Scientist: How can a helical binder grip a surface where exposed hydrophobic side chains lie among acidic ones? Our site, on a cupin type-2 domain-containing protein, has valines, an isoleucine and a tyrosine to cover, with carboxylates nearby that need polar partners or water.

The target sequence is MSGCPTPTPKIISKRPSASWTRWSAAFSHQESEFFMPEIKVVHPDGLEVEIQSGAMTRLAGVSEKLTGSTGIHLAVATIPPHCASSAHYHVNCESAIYVVKGHGRFVIGDNLETELAIGPGDFIYVPAEAVHQPINDGAEDMEIIVARNTPVEIVVEVEPSKA

The starting minibinder, 87 residues long, is MSEKEKKREEIKEEFKEIMEDIIENADDKRLKAAAAAILEDFLQTDDPKYIAQLIEAAVIVMGRRPKKYLEIYLKLKDLLLQMRRLQ

Computed backbone of the complex, before any changes:
């Protein structure tokens, strides 16, 4: 038996009458320059090609350019078999990553000294300024979904240390 | 040049000077590298919206830094506010 009460619906005002809308529209030039954000579906053939990171290609589906987003960005990244993205860190954002397919590693640490195994279904959190390098160890493409909390990506690439 | 454009150029010059000061004088190598990355993009754009986004990136970077950088953080926040008002 459910113990949860049914929540009261929030009452949302209906659009004003036609006379109110007409009066408001006649009054402000700022309204004519300001577009209401709308829900958008971006299909695979409309994705935004982004700059590669090493061998990793990226196709954005939610971006400032495509969808007008101001606080989030979402892309599909692909790493070919036995390839890697560049080692880098993000200056100004956090990332959330989901592994759709493929097996490999996230190499992390200021000197790329730690390896974390990754595979399908894994979630990865990358804080700002954390050095990381995704690596595909498998024989098939690695596909990951990458979200970040900014429309602007600023990266610093890190050269690996050699012994 | 309009008053808006003159003010925008003043903000850009002050931002550039701040970023250059960080690159030269900060004792945190990660901070120096972040400032250099932001400045590189800044020098390659005339887009006022992107410039505001780069100033915002610098504010975010400085917000994670110790108290000795508080004055720079506050200056950058003020520049961001001024730049947004001109957009």

Colleague: Every structure and outcome here is computed, with nothing measured in a lab. The binder engages mainly through helices 2 and 3. Its Arg30 forms a salt bridge with target Asp110, its Lys49 with target Glu64, and its Arg64 and Arg65 with target Glu129. Between these, nonpolar side chains rest on the target's Val91, Val152, Ile154 and Val156.

Scientist: What happens with Gln53→Leu + Ala57→Asn + Val61→Ile + Arg64→Gln, all in helix 3?

Colleague: That scores far below the start, and no reliable pose emerges. Leucine cannot keep Gln53's hydrogen bond to target Glu64, and glutamine lacks the charge Arg64 offered target Glu129. Either loss could matter, as could extra bulk at 57 and 61.

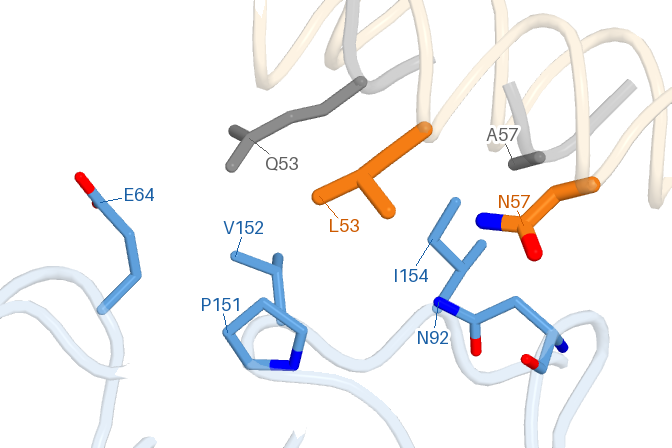
Gln53→Leu and Ala57→Asn near target Glu64, Asn92 and Val152, with old side chains gray, new ones orange and target residues blue. Each close-up shows one of several predicted models, with close polar atoms joined by dashes; the description keeps to bonds found in a majority of the models.

Scientist: And Ala34→Lys + Ile38→Tyr in helix 2, with Lys49→Tyr + Arg64→Gln in helix 3?

Colleague: This is predicted to bind far more weakly than the start, again without a trustworthy pose. Two salt bridges are removed, and a charge replaces the methyl that lay against target Val91. Both rounds share Arg64→Gln, but neither isolates it.

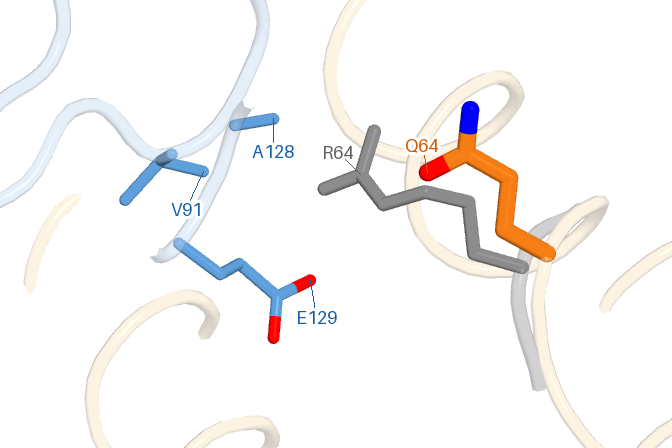
Arg64→Gln, overlaid on the earlier pose, beside target Val91, Ala128 and Glu129.

Scientist: What about Asp41→Lys in helix 2 + Gln53→Tyr in helix 3?

Colleague: The pair outperforms the start in silico and becomes the working design. Asp41 had no stable partner, whereas lysine lays its long chain on target Ile154. Tyr53 preserves the hydrogen bond to target Glu64 and the contact with Val152, while adding packing against Glu64 and Pro151. Binder Ala33 slips off target Val156.

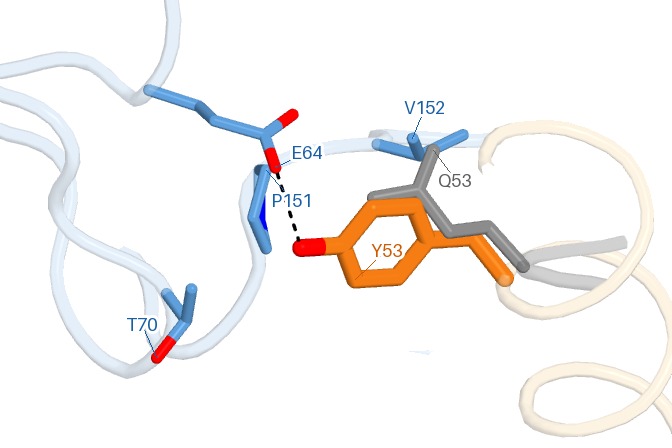
Gln53→Tyr among target Glu64, Thr70, Pro151 and Val152.

Scientist: How does Tyr50→Asp in helix 3 + Ile72→Ala in helix 4 fare?

Colleague: It is expected to hurt, so we keep the working design. A ring covering target Val152 gives way to a carboxylate near target Glu64, which may repel it, and binder Ile60 leaves target Asn92. Position 72 makes no lasting target contact, though trimming it could loosen the binder's fold.

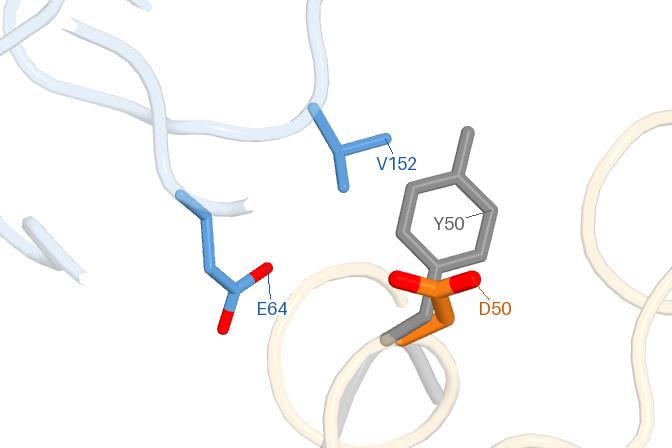
Tyr50→Asp near target Glu64 and Val152, with the old binder overlaid on the new pose.

Scientist: Suppose we make Arg30→Tyr + Lys41→Arg, both in helix 2?

Colleague: That scores below the working design, and the binder repositions. Arg41 still reaches target Ile154. Tyr30 touches target Tyr89 and hydrogen-bonds to Asp110, but forfeits arginine's salt bridge there and its bond to the Glu129 backbone. Those losses are the likelier cause.

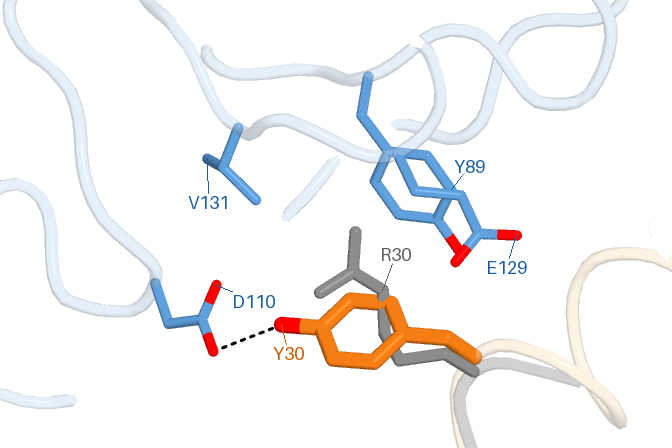
Arg30→Tyr near target Tyr89, Asp110 and Glu129, with the old binder overlaid on the new pose.

Scientist: What of Glu13→Lys in helix 1 + Tyr53→Gln?

Colleague: The prediction hardly moves, and neither is adopted. Position 13 is away from the interface. Gln53 gives up the extra packing but still bonds to target Glu64, which suggests the ring is dispensable and Lys41 may have contributed more to the earlier gain.

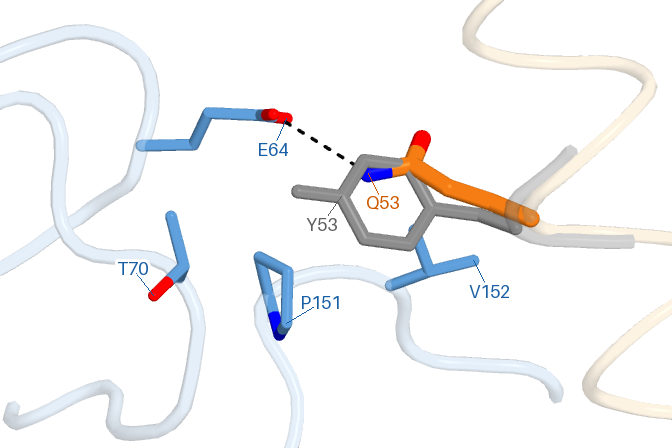
Tyr53→Gln among target Glu64, Thr70, Pro151 and Val152.

Scientist: And Ala34→Met alone, in helix 2?

Colleague: It is predicted to bind more tightly, and Met34 joins the working design. Alanine reached only target Val91, while methionine spans Tyr89, Val91 and Glu129. Its flexible, nonpolar chain probably fills spare room, outweighing the contact lost between binder Ile60 and target Asn92.

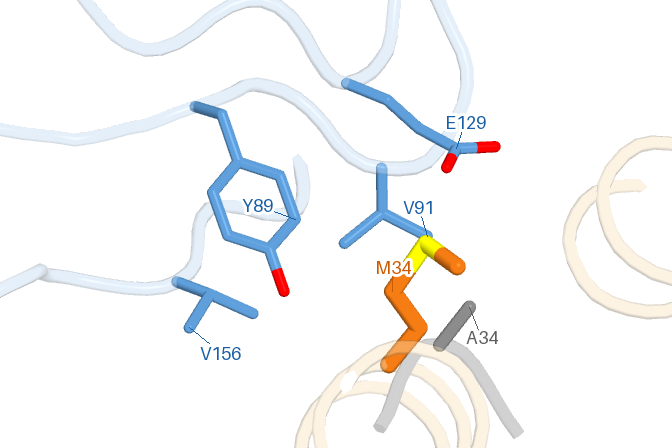
Ala34→Met beside target Tyr89, Val91, Glu129 and Val156.

Scientist: What does Lys49→Arg + Ala57→Gly do in helix 3?

Colleague: It scores level with the working design, which stands. Arg49 drops the salt bridge to target Glu64, and Gly57 only grazes target Asn92, although binder Ile60 returns to that residue. The bridge appears expendable.

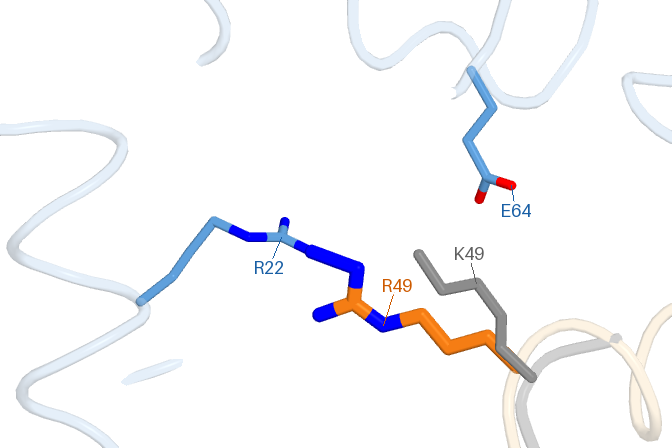
Lys49→Arg with target Arg22 and Glu64.

Scientist: How about Ala33→Glu in helix 2, with Tyr50→Asp + Ala52→Gly + Ile60→Lys in helix 3?

Colleague: The set is computed to be favorable, and all four carry forward. Two marginal contacts become hydrogen bonds: Glu33 to target Tyr89, and Lys60 to the backbone of target Asn92. Gly52 has no target partner, and Asp50 largely releases target Val152. The new bonds plausibly account for the gain, while Asp50, which also appeared in a losing pair, may merely be tolerated.

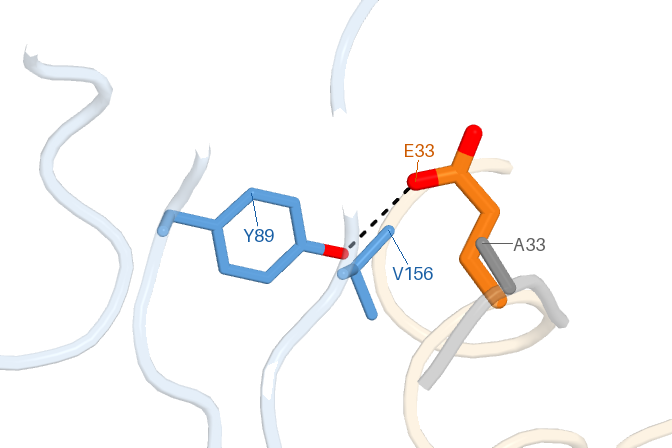
Ala33→Glu beside target Tyr89 and Val156.

Scientist: And Leu54→Ile in helix 3 + Tyr73→Arg in helix 4?

Colleague: This scores above the working design and replaces it, though the contacts don't readily say why. Leu54 sat against target Ile154, Ile54 merely brushes target Val152, and position 73 is off the interface. Binder Lys41 gains contact with Val152, but Asp50 now lies close to the like-charged target Glu64.

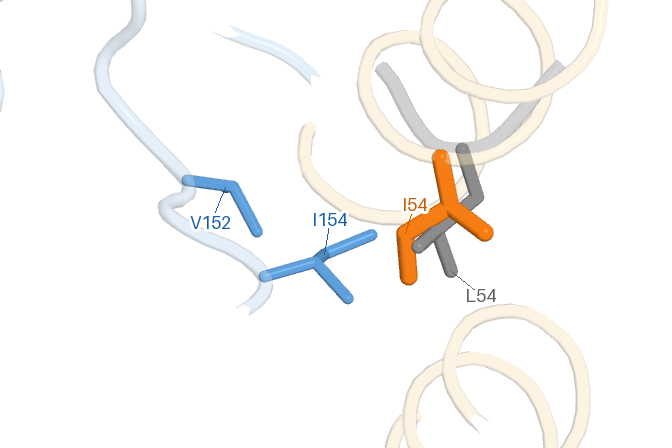
Leu54→Ile near target Val152 and Ile154.

Scientist: What follows from Glu33→Val + Ala37→Leu in helix 2, with Lys49→Met + Lys60→Gln in helix 3?

Colleague: The variant underperforms badly in silico and is set aside. Leu37 gains packing on target Ile154, but the pose moves, and the hydrogen bonds to target Tyr89 and Asn92 disappear along with Lys49's salt bridge. One added hydrophobic contact seems a poor trade for that polar network.

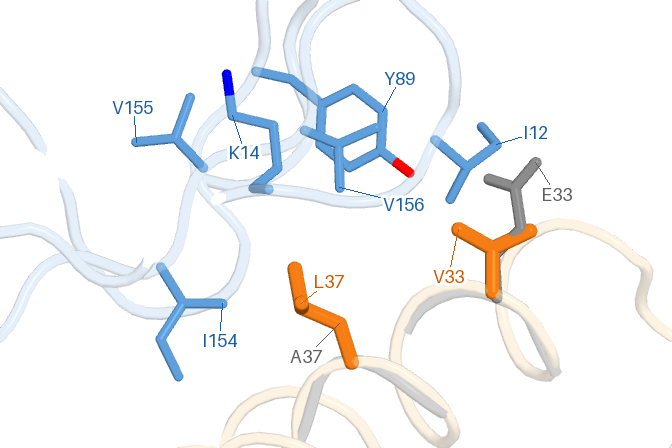
Ala37→Leu and Glu33→Val near target Tyr89, Ile154 and Val156, with the old binder overlaid on the new pose.

Scientist: What does Ala57→Gly do by itself?

Colleague: It is computed to be neutral, so alanine stays. Contact with target Asn92 fades, while binder Lys41 bonds to the backbone of target Glu153 and binder Ile54 settles on target Val152 and Ile154. These changes may offset each other.

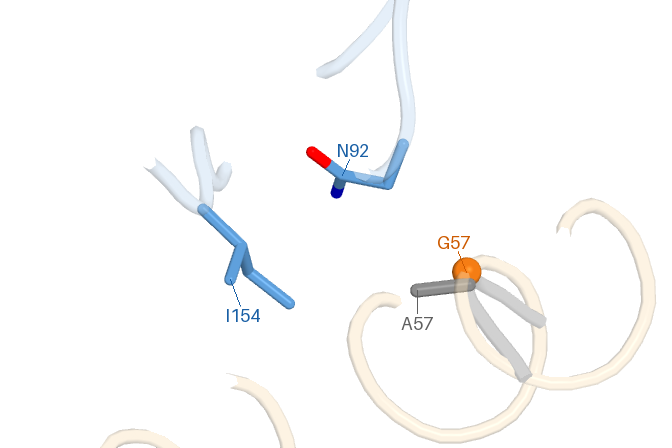
Ala57→Gly beside target Asn92 and Ile154.

Scientist: And Ala57→Val + Arg65→Lys, in the loop after helix 3?

Colleague: Those are predicted to bind more weakly and are dropped. Lys65 loses arginine's salt bridge to target Glu129. Val57 reaches target Ile154 as well as Asn92, but binder Tyr53 abandons target Glu64 and Pro151 for a bond to Asn92. Either the missing bridge or the added bulk could be responsible.

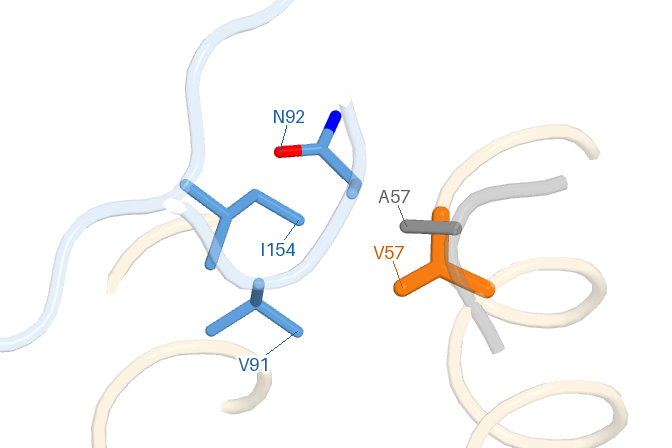
Ala57→Val among target Val91, Asn92 and Ile154.

Scientist: What about Ile22→Leu in helix 1 + Ala57→Gly?

Colleague: No real change is expected, and the working design holds. Neither residue at 22 engages the target, and the contacts rearrange just as with Gly57 alone.

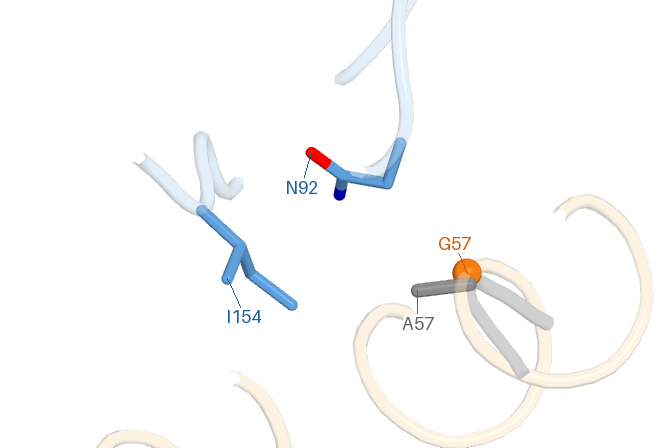
Ala57→Gly with target Asn92 and Ile154.

Scientist: How does Arg30→Met + Met34→Leu + Asp50→Leu + Ala57→Ser turn out, across helices 2 and 3?

Colleague: It scores far below the working design and is discarded. Leu34 keeps methionine's partners, Leu50 covers target Val152, and Ser57 bonds to target Asn92. However, Met30 cannot pair with target Asp110, the pose changes, and binder Tyr53 loses its bond to target Glu64. As with Tyr30, I suspect the missing positive charge, though other substitutions accompany it both times.

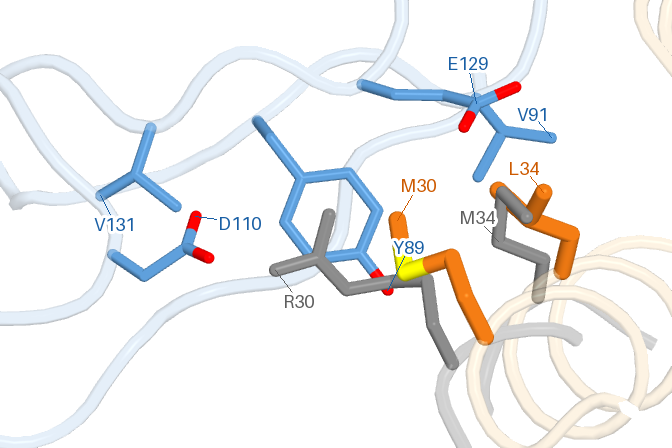
Met34→Leu and Arg30→Met near target Tyr89, Val91, Asp110 and Glu129.

Scientist: And Ala57→Met + Val61→Ile in helix 3?

Colleague: That is computed to be strongly unfavorable, so neither stays. Met57 extends to target Ile154, and Ile61 sits more fully on target Val91. Yet binder Tyr53 parts from target Glu64, and Lys60 loses its bond to the target Asn92 backbone. The larger side chains may prop the helix away from its polar partners.

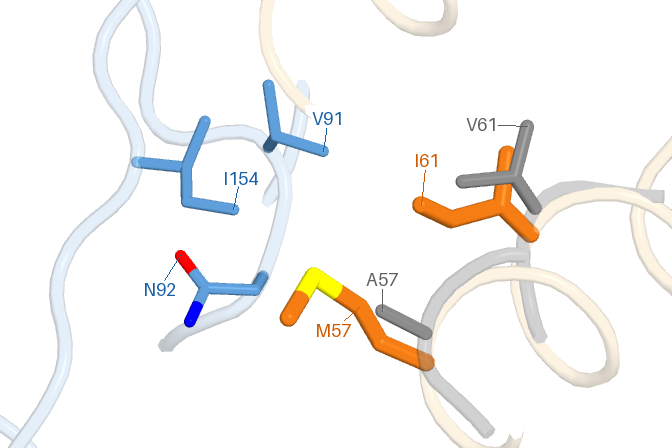
Ala57→Met and Val61→Ile near target Val91, Asn92 and Ile154, with the old binder overlaid on the new pose.

Scientist: What about Lys49→Arg alone?

Colleague: It performs about the same in silico, and lysine remains. The salt bridge to target Glu64 dwindles to a glancing contact, while binder Arg30 gains one with target Glu129, perhaps compensating.

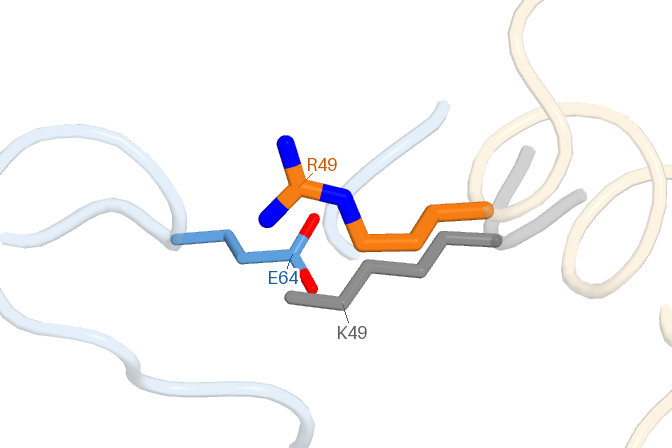
Lys49→Arg beside target Glu64.

Scientist: Which design comes out best overall?

Colleague: The working design reached with Leu54→Ile + Tyr73→Arg. It also carries Glu33, Met34, Lys41, Asp50, Gly52, Tyr53 and Lys60, and scores far above the start, with a confidently predicted interface.

Its sequence is MSEKEKKREEIKEEFKEIMEDIIENADDKRLKEMAAAILEKFLQTDDPKDIGYIIEAAVKVMGRRPKKYLEIRLKLKDLLLQMRRLQ

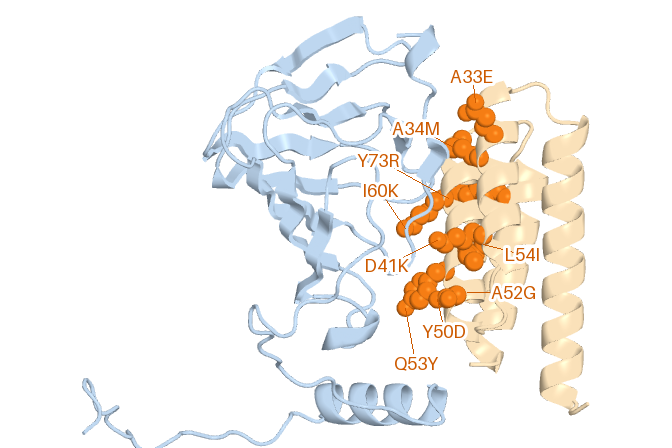
The final complex, with the target pale blue, the binder pale orange and side chains that differ from the start as orange spheres.

Scientist: So what does this target want from a binder?

Colleague: The predictions favor arginines at binder positions 30, 64 and 65, facing target Asp110 and Glu129. They favor methionine at 34 across target Tyr89 and Val91, the one gain traced to a single substitution, and lysine at 41 over Val152 and Ile154. Hydrogen bonds appear useful from Glu33 to target Tyr89, Lys60 to the Asn92 backbone, and Tyr53 or Gln53 to Glu64. Position 49 accepts lysine or arginine, while 57 seems best as alanine or glycine, since every larger residue there came in a lower-scoring variant. Most of this rests on combined substitutions, but it argues against crowding helix 3, removing those arginines, or giving up polar contacts for extra hydrophobic packing.